Designing a minibinder against dual specificity protein phosphatase 1-like from Maleae

This site posed a mixed chemical problem. A target helix offered greasy side chains, while the neighboring phosphate-binding loop offered backbone amides and arginines, polar groups that are costly to bury without partners.

The target was a dual specificity protein phosphatase 1-like sequence from Maleae, possibly a single domain: MDPIDESFKKQIATLLRVIHVTRCSKEDNVPCQIEEGLFLGSIGAANNKDELKNLNITHILTVANSLAPAYPNDFVYKVINVADRVCTDLKQHFDECIDYIDEATRSGGGVLVHCFVGRSRSVTIIVAYLMKKHGMSISQALEHVKSRRPQASPNAGFISQLESFERSLCADEENKTT

The starting design, and first baseline, was a helical minibinder of 75 residues: SEELIRRVVEVMRDYLDEKFGQPESEKDLVPIRKLAKELRRTIAAAKKKGGPESKIKAEIQERVLAILEAKIAAH

Predicted structure:
Amino acid sequence: MDPIDESFKKQIATLLRVIHVTRCSKEDNVPCQIEEGLFLGSIGAANNKDELKNLNITHILTVANSLAPAYPNDFVYKVINVADRVCTDLKQHFDECIDYIDEATRSGGGVLVHCFVGRSRSVTIIVAYLMKKHGMSISQALEHVKSRRPQASPNAGFISQLESFERSLCADEENKTT
Amino acid sequence: SEELIRRVVEVMRDYLDEKFGQPESEKDLVPIRKLAKELRRTIAAAKKKGGPESKIKAEIQERVLAILEAKIAAH
């Protein structure tokens, strides 16, 4: 870690204190278990190395802009560089993210899916996963996620993309049975 | 130093986009305006204190303030 990275961390911590964003780094630092081997959280969870090890997390899926791997020698990372905006095309990454989650759990480890706040981008990926792998509707998947992390609230653009994904999954199931 | 400022501001943009989203009503703007007011106060304090570290802090906070003001103006 070079001196610029230490200065960077100091400036971030200072600014987060000024704008009262202590929840992500201090009070919201434990991954929320969604199911066996699948966890959801904020940057605070992603920076909690001891808890990640305790939970047998081996893989980290980062769905955020400008968030670099904190522990590249300890975990396997996949980074999807996307902003949390209604116009962001997150759906183009659904299948690649779902495959990554499957690979991590098949290897016997766990996966943390996270964004900055753990409210929107990472939640959207997990909802897409639950829809494809377990046949849940959007409502069922989001209700399940909210039961484990009440602040889960994807932006309206991501909700629209999940609706489109649901329709494509239903069409694929009909074609397979015919 | 410009690299440091740019990196910090990009991280804060990513956070603020998720935290505040796209404001849809005047109710959504209240917390954004409140934070902007707090930043104006801390920028003024940093400029009064002076020195190289306080100048970097003020510059970062001014750019973050511009992000908040753009969200207000886009509504």

Each step edited the baseline, the best design so far. All structures were modeled, so every binding effect was a prediction and not a measurement.

1. With Arg13Glu + Asp14Ala, predicted binding suffered greatly. In binder helix 1, Asp14 had hydrogen-bonded to the backbone of target Asn65 and paired with target Arg121. Alanine could do neither, which perhaps outweighed any relief of repulsion between binder Arg13 and target Arg85. No reliable complex emerged, and the baseline stood.

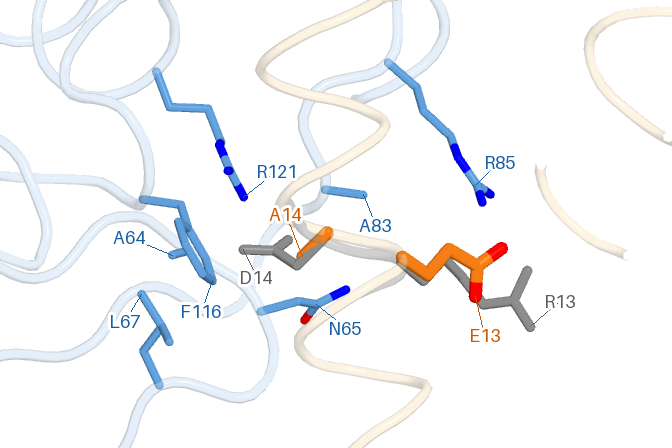
Arg13Glu + Asp14Ala on the baseline pose near target Asn65, Arg85 and Arg121, with old side chains gray, new ones orange and target residues blue. In every panel, a dashed line is a polar contact in that particular model; the text follows the consensus of the predictions, so the two can differ.

2. As I read the prediction, Arg7Tyr + Glu10Asn + Asp17Phe + Leu39Tyr was a large loss for binding. Binder Arg7 and Asp17 had formed salt bridges with target Asp5 and Arg85, and Leu39 in helix 2 had rested against target Ile19. Lost charges or added aromatic bulk could have been responsible. The set was dropped.

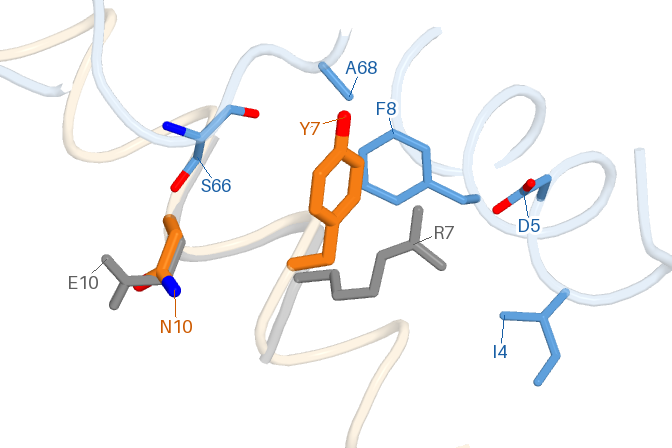
Arg7Tyr + Glu10Asn on the baseline pose, near target Asp5, Phe8 and Ser66.

3. With Lys19Val + Ile56Leu in place, the binder was predicted to bind far worse. Binder Lys19 had hydrogen-bonded through its backbone to target Arg119, whereas Ile56 in helix 3 had no lasting contact. Beta-branched valine may have disturbed the backbone of helix 1, though neither edit was isolated. Neither was kept.

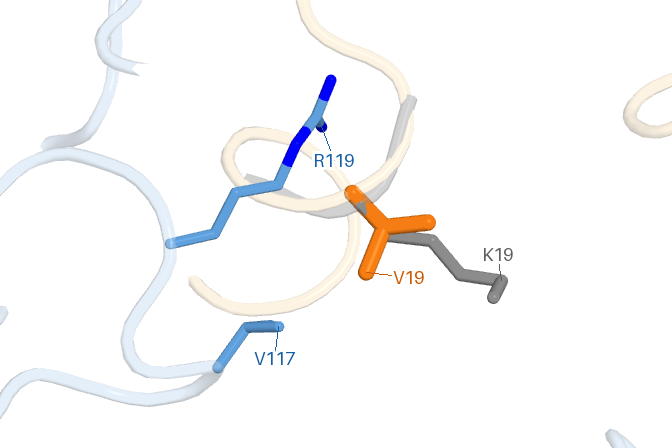
Lys19Val on the baseline pose, beside target Val117 and Arg119.

4. Bearing Tyr15Glu + Lys19Gly, the binder was expected to bind much less strongly. Its Tyr15 had nestled against target Ile19, Phe116 and Val117. A carboxylate probably suited that greasy patch poorly, and glycine may have loosened the helix. Both edits were discarded.

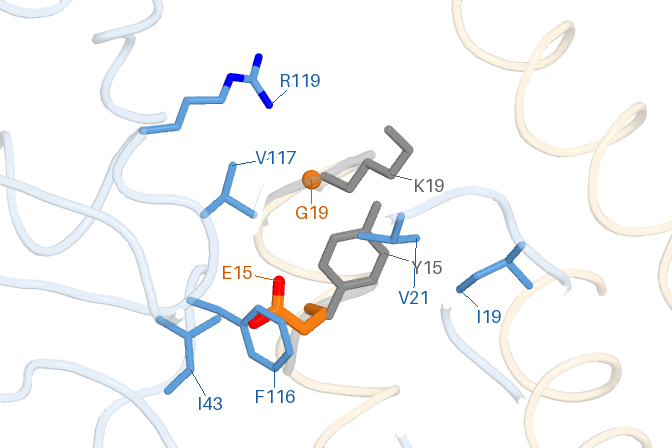
Tyr15Glu + Lys19Gly on the baseline pose, near target Ile19, Phe116 and Arg119.

5. Glu10Arg + Tyr15Ser + Glu18Leu + Ile60Gly rendered the modeled binder far less sticky. Binder Glu18 had sat in the target loop much as a phosphate might, bonding to the backbone of Phe116, Val117, Arg119 and Ser120 and pairing with Arg121. Leucine lacked that chemistry, but shrinking binder Tyr15 and Ile60 also removed packing surface, so the cause remained open. The baseline stayed.

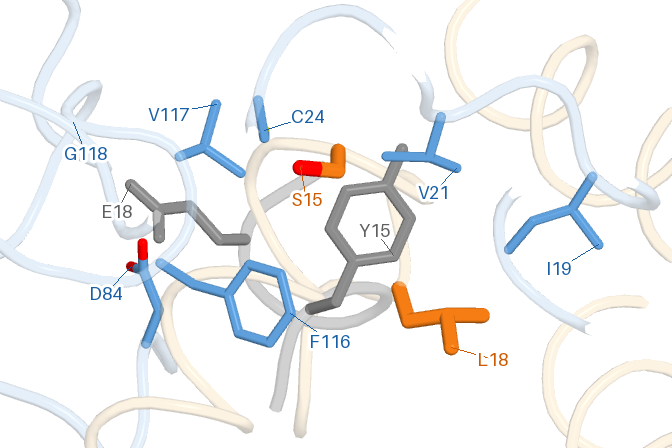
Tyr15Ser + Glu18Leu on the baseline pose, near target Ile19, Asp84 and Phe116.

6. As for Lys19Trp, predicted binding suffered severely, and the edit was rejected. The original bond to target Arg119 had used the binder's backbone, so the contacts did not explain this result. The bulky ring or the lost positive charge may have mattered.

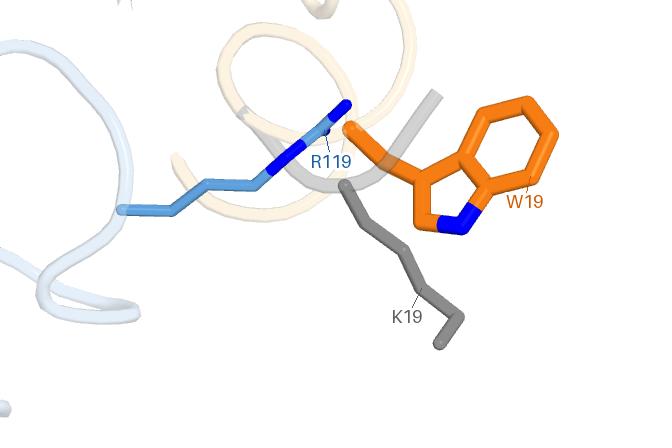
Lys19Trp on the baseline pose, beside target Arg119.

7. To my eye, Leu4Ile + Glu18Gln + Glu53Gln + Ile60Leu was a heavy loss for computed binding. Glutamine kept the size of binder Glu18 but lacked the charge that had paired with target Arg121, a likely cause. Reshaping binder Leu4, against target Phe8, or Ile60, against target Gln11, could also have contributed. Nothing was carried forward.

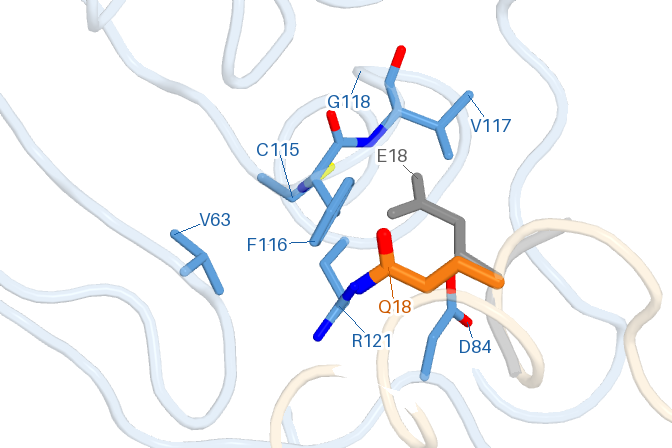
Glu18Gln on the baseline pose, near target Asp84, Cys115 and Arg121.

8. With Arg13Lys + Asp14Ile + Tyr15Met + Ile60Tyr in place, the binder plausibly bound far worse, judging by the prediction. The set removed both an acid facing target Arg121 and the ring lying against target Phe116 and Val117. Either might have explained the lack of a dependable complex, and the baseline remained.

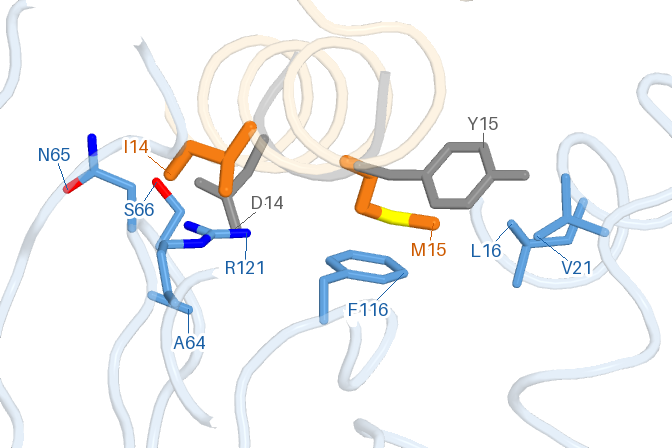
Asp14Ile + Tyr15Met on the baseline pose, near target Asn65, Phe116 and Arg121.

9. Carrying Leu4Val + Glu18His + Glu38Asn + Ile56Phe, the binder was predicted to hold the target much less strongly. Histidine presumably could not replace an anion among the target loop's amides. Binder Glu38 had only grazed target Val18, making it a weaker suspect. All the edits were set aside.

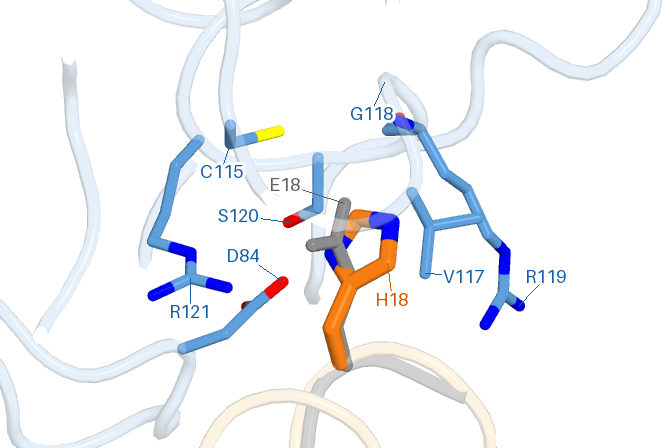
Glu18His on the baseline pose, near target Asp84, Ser120 and Arg121.

10. Tyr15Met + Glu38Met left the binder far less sticky in the model and was dropped. Because binder Glu38 had been peripheral, the likelier cause was that flexible methionine could not reproduce the broad face of Tyr15 against target Ile19, Phe116 and Val117.

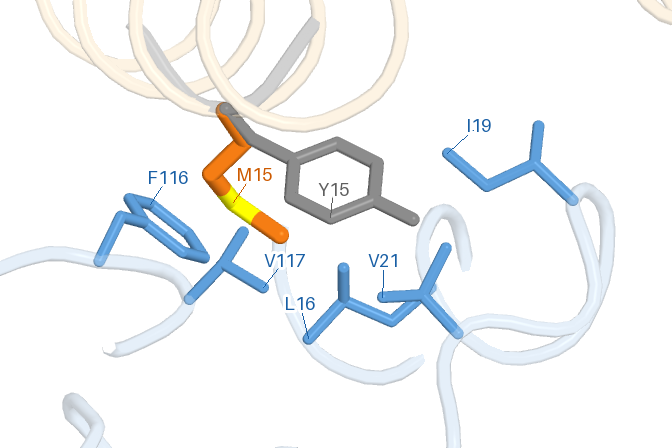
Tyr15Met on the baseline pose, near target Ile19, Phe116 and Val117.

11. In the case of Arg7Lys, predicted binding was essentially unaffected. Lysine gave up arginine's salt bridge to target Asp5 and its contact with Phe8, and binder Val11 lost touch with target Phe8 and Ile12. New hydrogen bonds, from binder Tyr15 to the target Ile19 backbone and from binder Glu53 to target Ser7, may have compensated. The baseline kept Arg7.

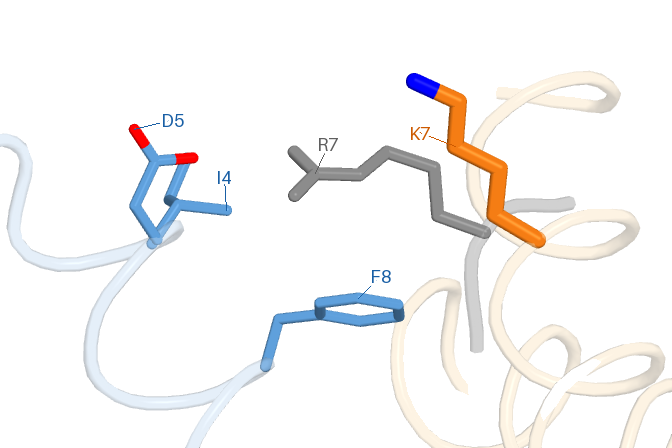
Arg7Lys beside target Ile4, Asp5 and Phe8.

12. The way I saw it, Arg7Tyr + Asp14Ile + Glu18His + Ile56Leu was a major loss for predicted binding. Binder Asp14 and Glu18 had both paired with target Arg121, so replacing them probably left its charge poorly matched. The variant had no trustworthy placement and was abandoned.

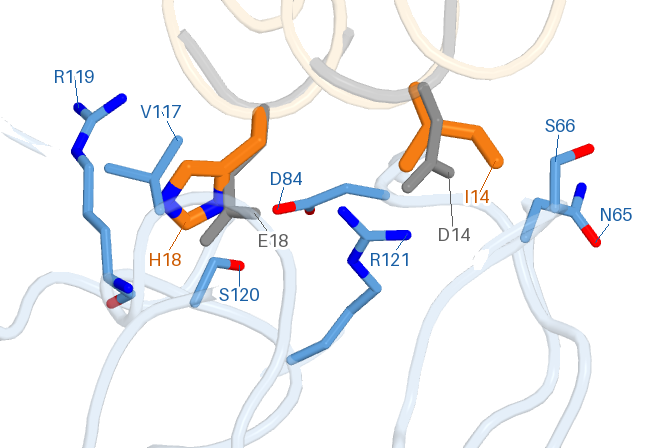
Asp14Ile + Glu18His on the baseline pose, near target Asn65, Asp84 and Arg121.

13. With Val11Met in place, the modeled binder plausibly bound better. In helix 1, valine had touched target Phe8, Ile12 and Phe116, and methionine retained only Phe116. Binder Arg7 lost its contacts, but binder Tyr15 gained hydrogen bonds to the backbone of target Ile19 and His20. The longer, unbranched side chain may have let the helix settle more favorably. Met11 entered the baseline.

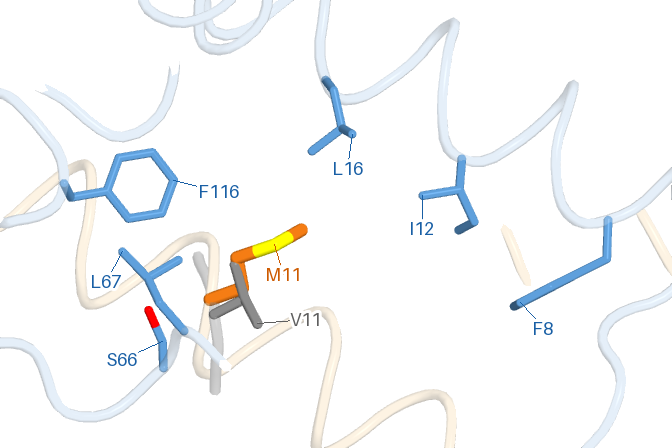
Val11Met among target Phe8, Ile12, Leu16 and Phe116.

14. Bearing Glu53Gln + Lys57Asn, the binder was predicted to bind more strongly. In helix 3, Lys57 had only brushed target Gln11 and Thr14, whereas the shorter Asn57 lay against Gln11 and hydrogen-bonded to its backbone. That may have outweighed losing the bond from binder position 53 to target Ser7 and the contact of binder Val8 with target Ile12. Both edits advanced, their contributions unresolved.

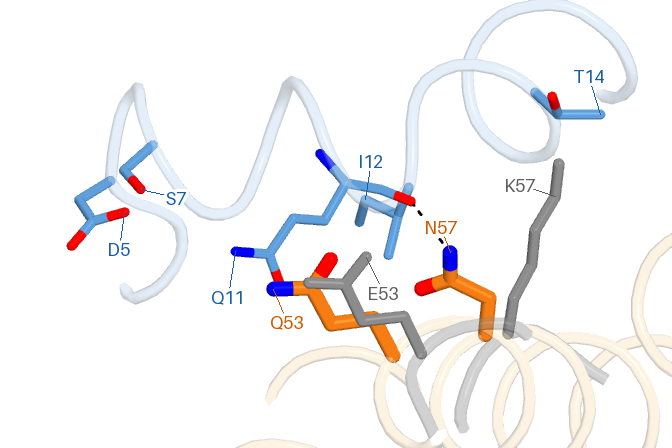
Glu53Gln + Lys57Asn near target Ser7, Gln11 and Thr14.

15. Asp14Tyr + Glu18Ala + Leu35Asn + Asn57Tyr made the binder much less sticky by prediction. The acids serving target Arg121 were removed, a polar group replaced the leucine against target Val18 and Ile19, and the asparagine bonded to target Gln11 was gone. Any of these could have hurt, and the baseline held.

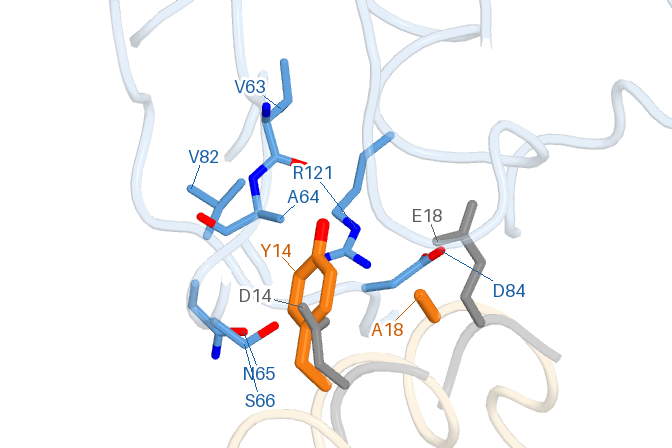
Asp14Tyr + Glu18Ala on the baseline pose, near target Ser66, Asp84 and Arg121.

16. On the matter of Lys19Arg + Glu24Lys + Asn57Arg + Gln61Ala, predicted binding improved. Binder Arg19 kept its backbone bond to target Arg119 and added a hydrogen bond to the target Ile19 backbone, despite the like charge of target Arg23 nearby. Binder Arg57 bonded to target Gln11 and leaned on Leu15, which binder Ala61 now scarcely reached. Lys24, in a binder loop, made no persistent contact. The reach of the arginines offered a possible explanation, and the whole set became the baseline.

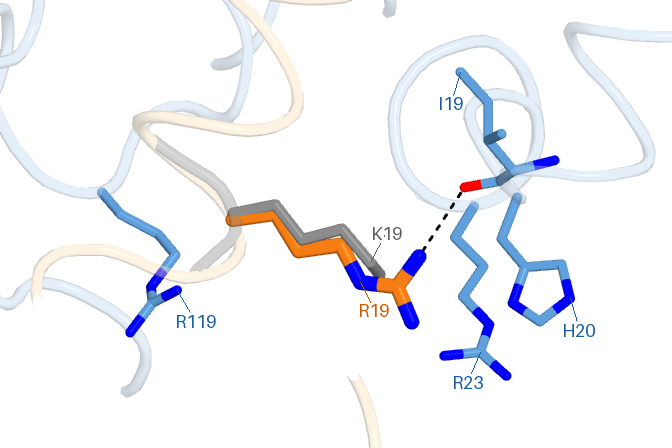
Lys19Arg near target Ile19, His20, Arg23 and Arg119.

17. In my reading, Tyr15Leu was a large loss for modeled binding. Binder Tyr15 had bonded to the backbone of target Ile19 and His20 while fitting among Ile19, Val21, Cys24, Phe116 and Val117. Leucine offered neither ring nor hydroxyl, and this lone edit suggested that greasiness was insufficient. Tyr15 stayed.

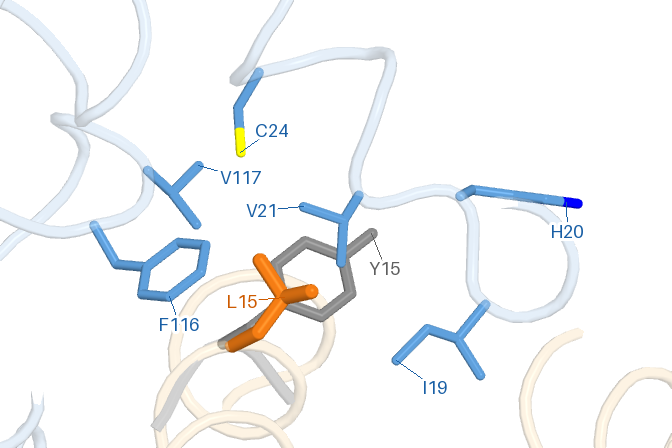
Tyr15Leu on the baseline pose, near target Ile19, His20 and Phe116.

The best design came from step 16 and was predicted to bind far better than the start. It carried Val11Met + Lys19Arg + Glu24Lys + Glu53Gln + Lys57Arg + Gln61Ala.

Its sequence was: SEELIRRVVEMMRDYLDERFGQPKSEKDLVPIRKLAKELRRTIAAAKKKGGPQSKIRAEIAERVLAILEAKIAAH

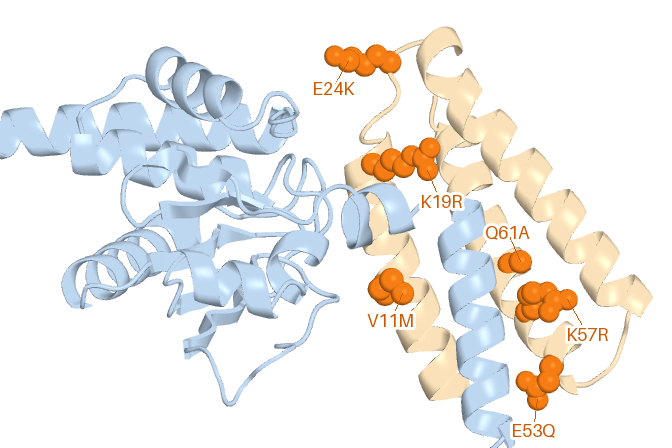
The final complex, with the target pale blue, the binder pale orange and side chains that differ from the start as orange spheres.

The predictions favored an interface carried by binder helix 1. Glu18 supplied an anion for the phosphate-binding loop, Asp14 and Asp17 met target Arg121 and Arg85, and Tyr15 combined aromatic packing with hydrogen bonding. The evidence for tyrosine was direct, whereas the acids were only changed alongside other edits. Binder position 11 favored methionine over valine, position 19 suited a long cation, and position 7 accepted lysine or arginine.

Along the target helix, the favored design used the nonpolar binder residues Leu4, Val8, Met12, Leu35, Leu39 and Ile60, with Gln53 and Arg57 bonding to target Ser7 and Gln11. The predictions argued against stripping the acids from binder positions 14 and 18, replacing Tyr15 with a nonaromatic residue, or putting tryptophan, and possibly valine or glycine, at position 19.